The binder covers a broad face of its target, a putative acyltransferase from Pseudomonadota. An exposed strand edge runs through the middle, flanked by helices and loops that offer hydrophobic patches and scattered charges. All structures and outcomes here are computed, and none rests on a binding measurement.

The target sequence: MVWSPAKPAPETYLQKAQDRIIFVAEDDSGQIIGYGDLELNGHIDHLYTHPDWVGTGVGTAVYQALEAAARKKGMVLLFVEASESARYLFERQGFHIDNRNDFSINNVPIHNYRMSKQLA

The starting 64-residue minibinder: MPYDPDLGVPPPRALDGRPMRLILWEPRERRAFVYAGDSVTDLSAESDEELVRKVLAFLRENYR

Computed backbone of the complex, before any changes:
Amino acid sequence: MVWSPAKPAPETYLQKAQDRIIFVAEDDSGQIIGYGDLELNGHIDHLYTHPDWVGTGVGTAVYQALEAAARKKGMVLLFVEASESARYLFERQGFHIDNRNDFSINNVPIHNYRMSKQLA
Amino acid sequence: MPYDPDLGVPPPRALDGRPMRLILWEPRERRAFVYAGDSVTDLSAESDEELVRKVLAFLRENYR
Repeated sequence: MVWSPAKPAPETYLQKAQDRIIFVAEDDSGQIIGYGDLELNGHIDHLYTHPDWVGTGVGTAVYQALEAAARKKGMVLLFVEASESARYLFERQGFHIDNRNDFSINNVPIHNYRMSKQLA
Repeated sequence: MPYDPDLGVPPPRALDGRPMRLILWEPRERRAFVYAGDSVTDLSAESDEELVRKVLAFLRENYR
């Protein structure tokens, strides 16, 4: 197959994003330095901080905005599949580990943690 | 259809004092707001295309 788009199709991303609440953090030049999204069932699918901004409060600001939007929408539970490195960030925000998921990608063992936080 | 954009969270800022802003985007609702300092600016009349381009560029850099 000869598919070689210069960039991912914007319509495809927008279709997948339809039922999400999205927060984008920008610096003063307009560059994205953080990104997070929340599905209407309370699932946080992404929470990214640009590497040059780790430890500066950007990730916390994006997370707190997602939580505020979730509360405004009346959500009662937030949940996430967190890597080992992201686990402590969510624990600091009041999430609890519900279980550990173990699986393989290309025969490499990996894991994440299902974590959740009650809002109401 | 009144929508209150107040999130009830502190204005965004970096620990080193550099300014930052947050953009809320809800594609199904066709809503976008920019939170910078104490200000909230309604961007809902703007095209989604620019936001999609920015997000895809960011994800592309971080999807390697």

Each variant is made from, and compared with, the best design so far, called the incumbent. Substitutions always refer to the binder.

## L22M

Binder Leu22 sits on the strand that pairs with the target, resting against target Ala25. What does L22M do? It brings a large predicted loss. Methionine also reaches target Phe23, Ala61 and Val62, but the binder shifts and its Leu7 leaves Phe23. The longer, unbranched chain may fit only at its neighbours' expense.

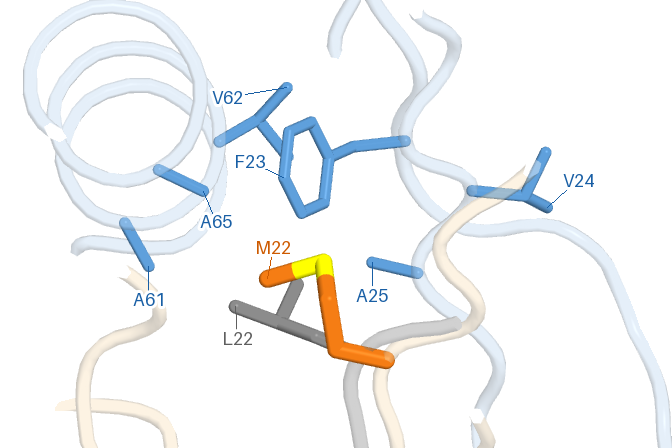
L22M is shown with the old side chain gray, the new one orange, and target residues including Phe23, Ala25 and Val62 blue. Only one of the repeated predictions is pictured each time, with dashes for its possible hydrogen bonds; some don't hold up in repeat predictions, and the text doesn't count them.

## R28T/K54V

Binder loop residue Arg28 forms a salt bridge with target Asp19, as helical Lys54 does with target Glu26. How does R28T/K54V fare? It is a much poorer predicted binder. Threonine hydrogen-bonds to the backbone of target Gln18 and valine touches target Ile32, but both bridges vanish, a likely cost that cannot be split between the two.

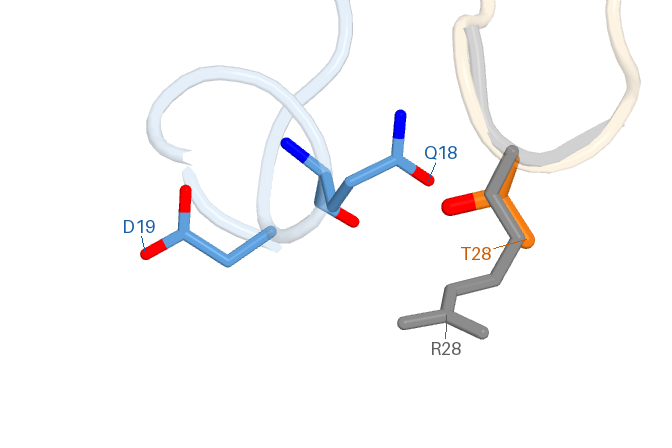
R28T lies beside target Gln18 and Asp19.

## P5Q/L15R/R21H/D48W

Binder Leu15 lies against target Thr56 and Arg21 pairs with target Glu26, while Pro5 and Asp48 make little contact. What follows from P5Q/L15R/R21H/D48W? Binding is predicted to weaken. Arg15 adds a hydrogen bond to target Gly55, Trp48 meets target Leu14 and Gln18, and His21 trades the salt bridge for a hydrogen bond. That trade and a shifted pose may outweigh the additions.

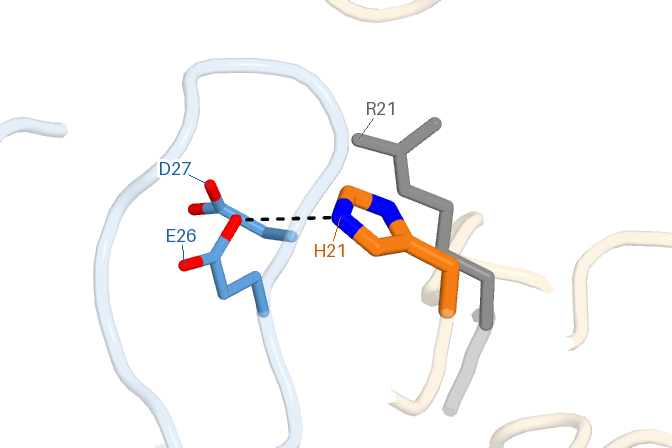
R21H is drawn with target Glu26 and Asp27.

## V9L

Val9, in the binder's long opening loop, only grazes target Gln64 and Ala68. Does V9L matter? It gives a predicted gain and becomes the incumbent. Leucine settles against target Ala65 and Ala68, its extra carbon probably supplying the reach to cover these small hydrophobic side chains.

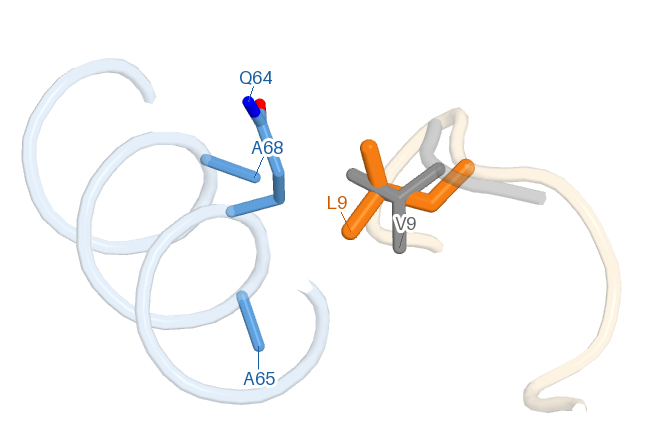
V9L faces target Gln64, Ala65 and Ala68.

## M1Q/D48V

Neither the binder's terminal Met1 nor its helical Asp48 steadily touches the target. What about M1Q/D48V? This variant is predicted to bind more tightly, and both substitutions carry forward. Binder Asp4 gains a salt bridge to target Lys72, but neither new residue makes lasting contact, so the cause is unclear.

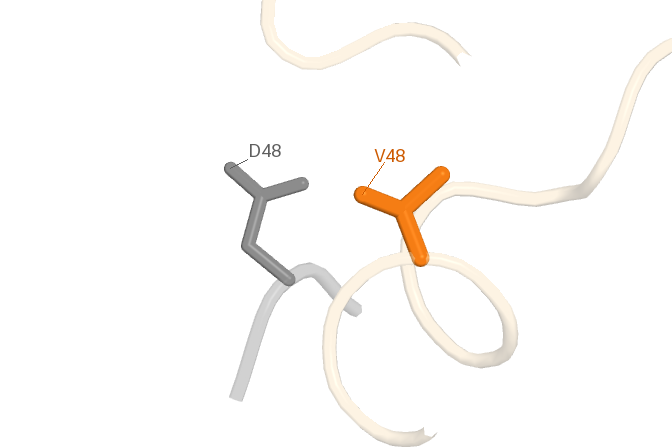
D48V is shown with the old binder laid onto the new pose.

## A14Q/M20K/P27H/N62W

Binder Ala14 touches target Trp53, and Pro27 touches target Gln18 and Ile22; Met20 and Asn62 merely brush the surface. How does A14Q/M20K/P27H/N62W compare? It is expected to be a far weaker binder. Lys20, His27 and Trp62 all find contacts, but Gln14 loses Trp53, the pose moves and the bridge to target Lys72 breaks. No single substitution can be blamed.

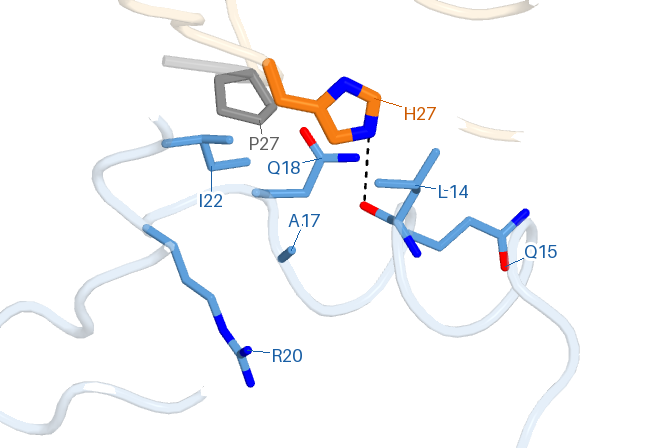
P27H appears near target Leu14, Gln18 and Ile22.

## E26D

The binder's own Glu26 ends its pairing strand and forms a salt bridge with target Lys73. What happens when E26D shortens it? The result is a better predicted binder and the new incumbent. Aspartate has no stable target contact, but binder Tyr3 now engages target Arg20 and Ile21. The shorter side chain may make room for it.

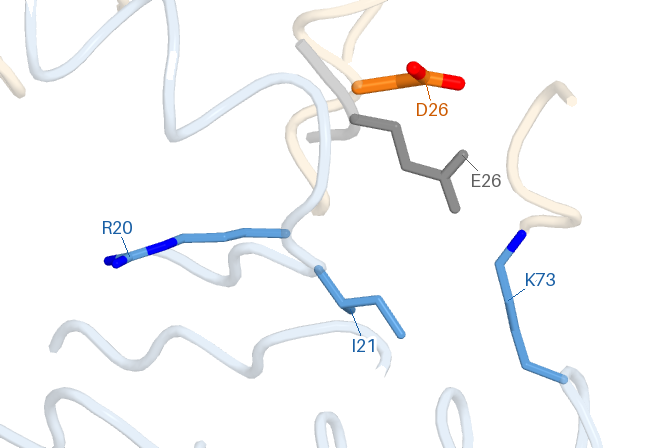
E26D is drawn with target Arg20, Ile21 and Lys73.

## R64Q

Arg64, at the binder's C-terminus, has no steady partner on the target. Does R64Q change anything? It produces a predicted loss. Glutamine is equally unengaged, and although distant binder Tyr3 loses contacts, nothing local explains the result.

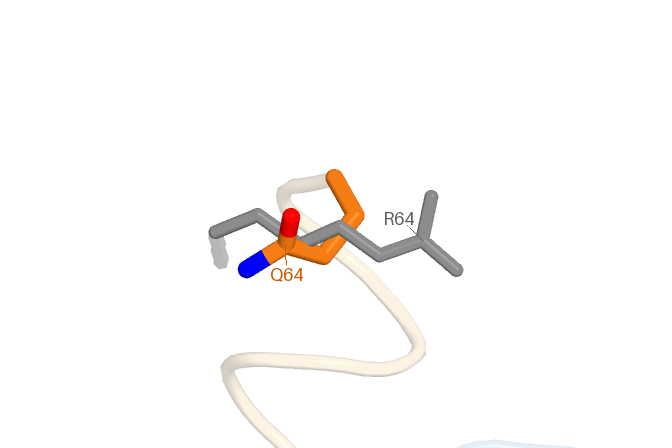
R64Q is shown with no target residue nearby.

## L22F/K54D

Binder Leu22 touches target Ala25 and Val62, while Lys54 engages target Glu26, Gly30 and Ile32. Where does L22F/K54D land? It is predicted to bind much more weakly. Phenylalanine reaches target Phe23 and Ala61 in a shifted pose, while aspartate only skims Ile32. Crowding at 22 and an acid facing the target's glutamate are both plausible causes.

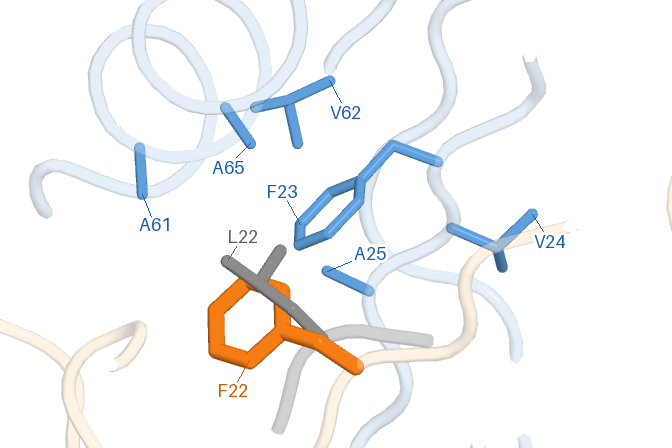
L22F sits among target Phe23, Ala25, Ala61 and Val62.

## A14H/D16T

In the binder's loop, Ala14 rests on target Trp53 and Asp16 on target Thr56. What comes of A14H/D16T? A large predicted loss follows. Threonine moves to target Gly57 and Val58, and histidine finds no lasting partner. Like glutamine earlier, it may be too big to lie against the tryptophan, though neither is tested alone.

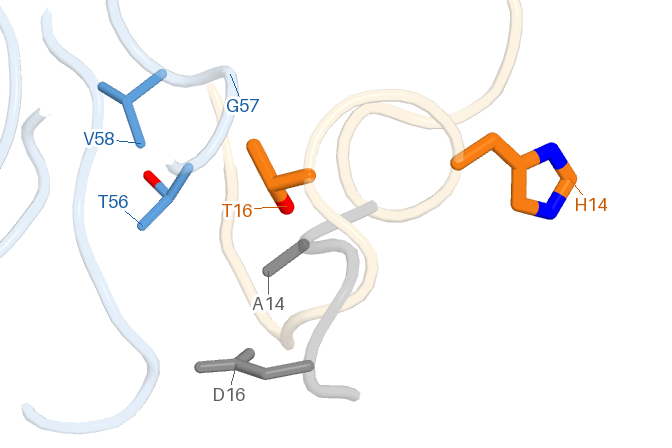
A14H and D16T appear with target Thr56, Gly57 and Val58, the old binder laid onto the new pose.

## L59V

Leu59, on the binder's helix, nestles against target Tyr13 and Tyr35. How does L59V do? It is a poorer predicted binder. Valine touches target Lys7, Pro8, Tyr35 and Tyr48 but gives up Tyr13, suggesting that leucine's length better suits this aromatic patch.

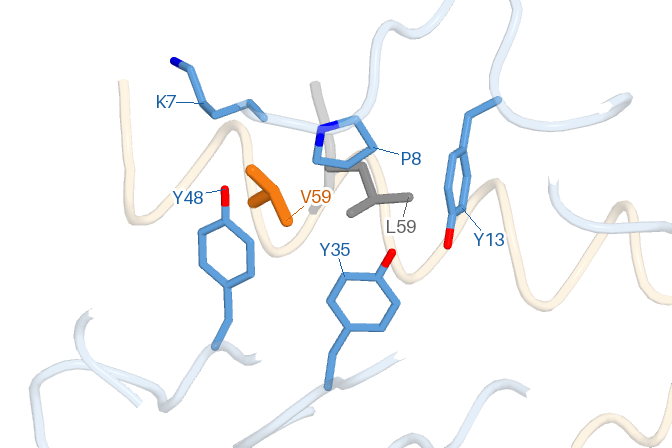
L59V is drawn with target Lys7, Pro8, Tyr13, Tyr35 and Tyr48.

## Y3L/W25L/D26E/R64Q

Binder Tyr3 contacts target Arg20, Ile21 and Lys73, and Trp25 contacts target Leu14 and Ile22; Asp26 and Arg64 are unengaged. What does Y3L/W25L/D26E/R64Q yield? It is expected to be a stronger binder and becomes the incumbent. Leu3 lies against target Ile21, Ala69, Lys72 and Lys73, while Leu25 preserves the backbone pairing and the restored Glu26 makes only faint contact. Since R64Q alone is unfavourable and D26E undoes a predicted gain, the leucines are plausible contributors, but neither is isolated.

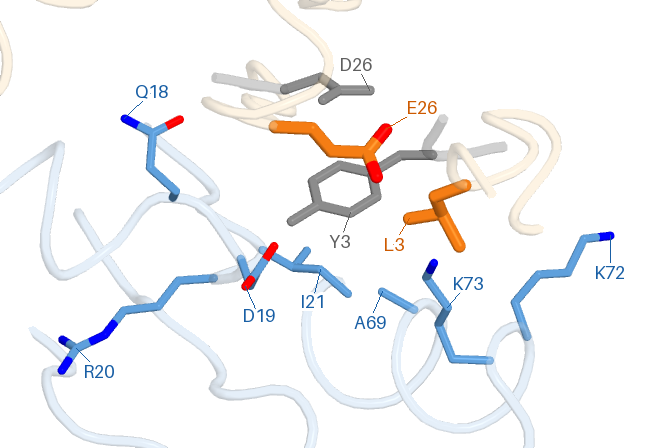
Y3L and D26E appear with target Arg20, Ile21, Ala69, Lys72 and Lys73.

## L22I

Binder Leu22 still rests on target Ala25. What if L22I moves its branch point? Predicted binding is essentially unchanged, and the incumbent stays. Isoleucine adds contacts with target Phe23 and Ala61. Methionine reaches these too, so a compact shape probably matters more here than extra contact.

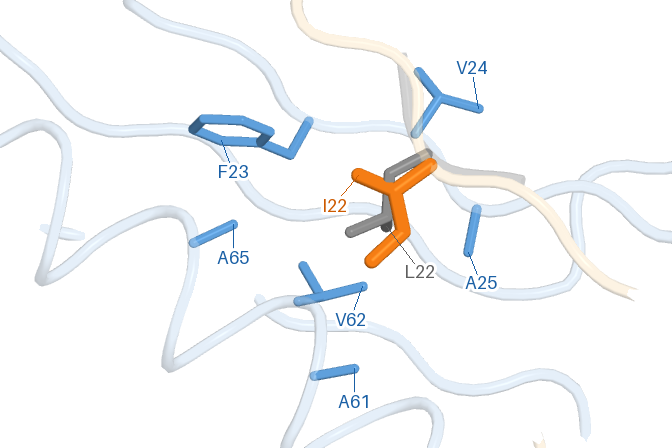
L22I faces target Phe23, Ala25 and Ala61.

## R18W/R60F

Binder Arg18 hydrogen-bonds to the backbone of target Asp52 and lies along target Trp53, while Arg60 touches target Pro10. How does R18W/R60F turn out? It is predicted to bind more weakly. Trp18 makes no steady contact, and Phe60 meets target Lys7 instead. Rigid rings may be poor stand-ins for arginine's flexible stem and polar tip.

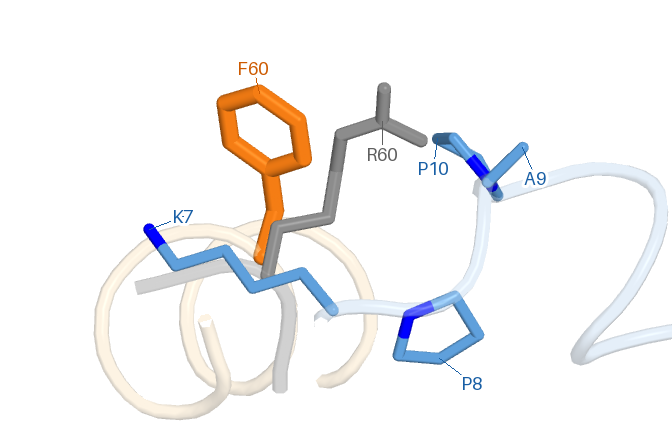
R60F lies near target Lys7, Pro8, Ala9 and Pro10.

## L22Y/L25Y

On the binder's strand, Leu22 and Leu25 touch target Ala25 and Ile22, respectively. What is the effect of L22Y/L25Y? The pair gives a predicted loss. Tyr25 keeps the same partner and Tyr22 adds target Phe23 and Ala61, but the opening loop loses packing against target Lys72. The added bulk may unsettle that loop.

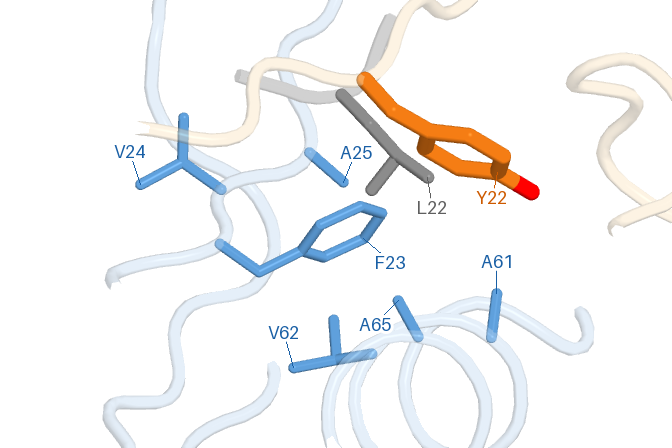
L22Y is drawn with target Phe23, Ala25 and Ala61.

## M20W/L24Y

Binder Met20 touches target Val58, and Leu24 touches target Phe23. Does M20W/L24Y alter the picture? Predicted binding stays about level, so neither substitution is kept. Tyrosine retains Phe23, and tryptophan spreads onto target Ala25, Ile33, Trp53 and Ala61. Contacts lost at the binder's N-terminus may offset this wider coverage.

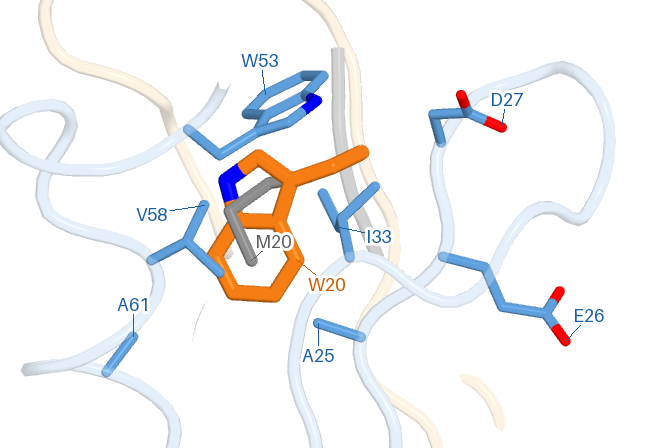
M20W sits among target Ala25, Ile33, Trp53, Val58 and Ala61.

## What this target wants

The best design overall carries M1Q/Y3L/V9L/W25L/D48V/R64Q. It is a far better predicted binder than the start, with a confidently modelled interface.

Its sequence: QPLDPDLGLPPPRALDGRPMRLILLEPRERRAFVYAGDSVTDLSAESVEELVRKVLAFLRENYQ

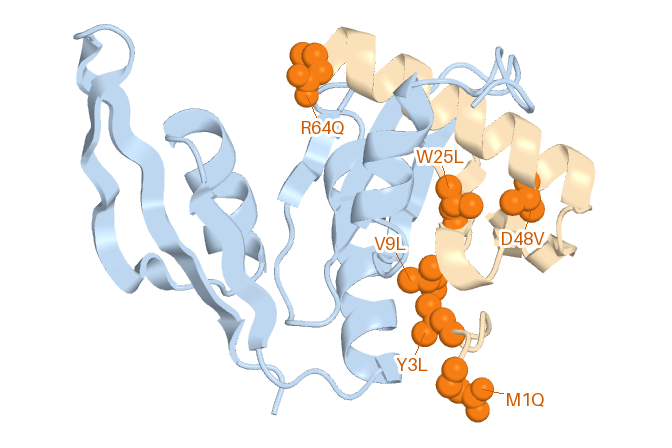
The final complex shows the target in pale blue and the binder in pale orange, with side chains that differ from the start as orange spheres.

The predictions favor a binder strand whose residues 21, 23 and 25 pair with the backbone of target Glu26, Val24 and Ile22. Around it they favor aliphatic side chains: leucines at 3 and 9 against the target's alanine-rich helix, leucine or isoleucine at 22, and leucine at 59 against the target's tyrosines. Binder Ala14 and Arg18 cover target Trp53. Complementary charges complete the interface, with binder Arg21 and Lys54 meeting target Glu26, Arg28 meeting target Asp19, and Asp4 meeting target Lys72.

The predictions argue against methionine at 22 and valine at 59. Less certainly, because the substitutions come in groups, they disfavor aromatics at 22, larger residues at 14 and removing the positive charges at 18, 21, 28 or 54. A side chain that touches more of the target brings no assured gain in predicted binding, especially when the rest of the binder has to move.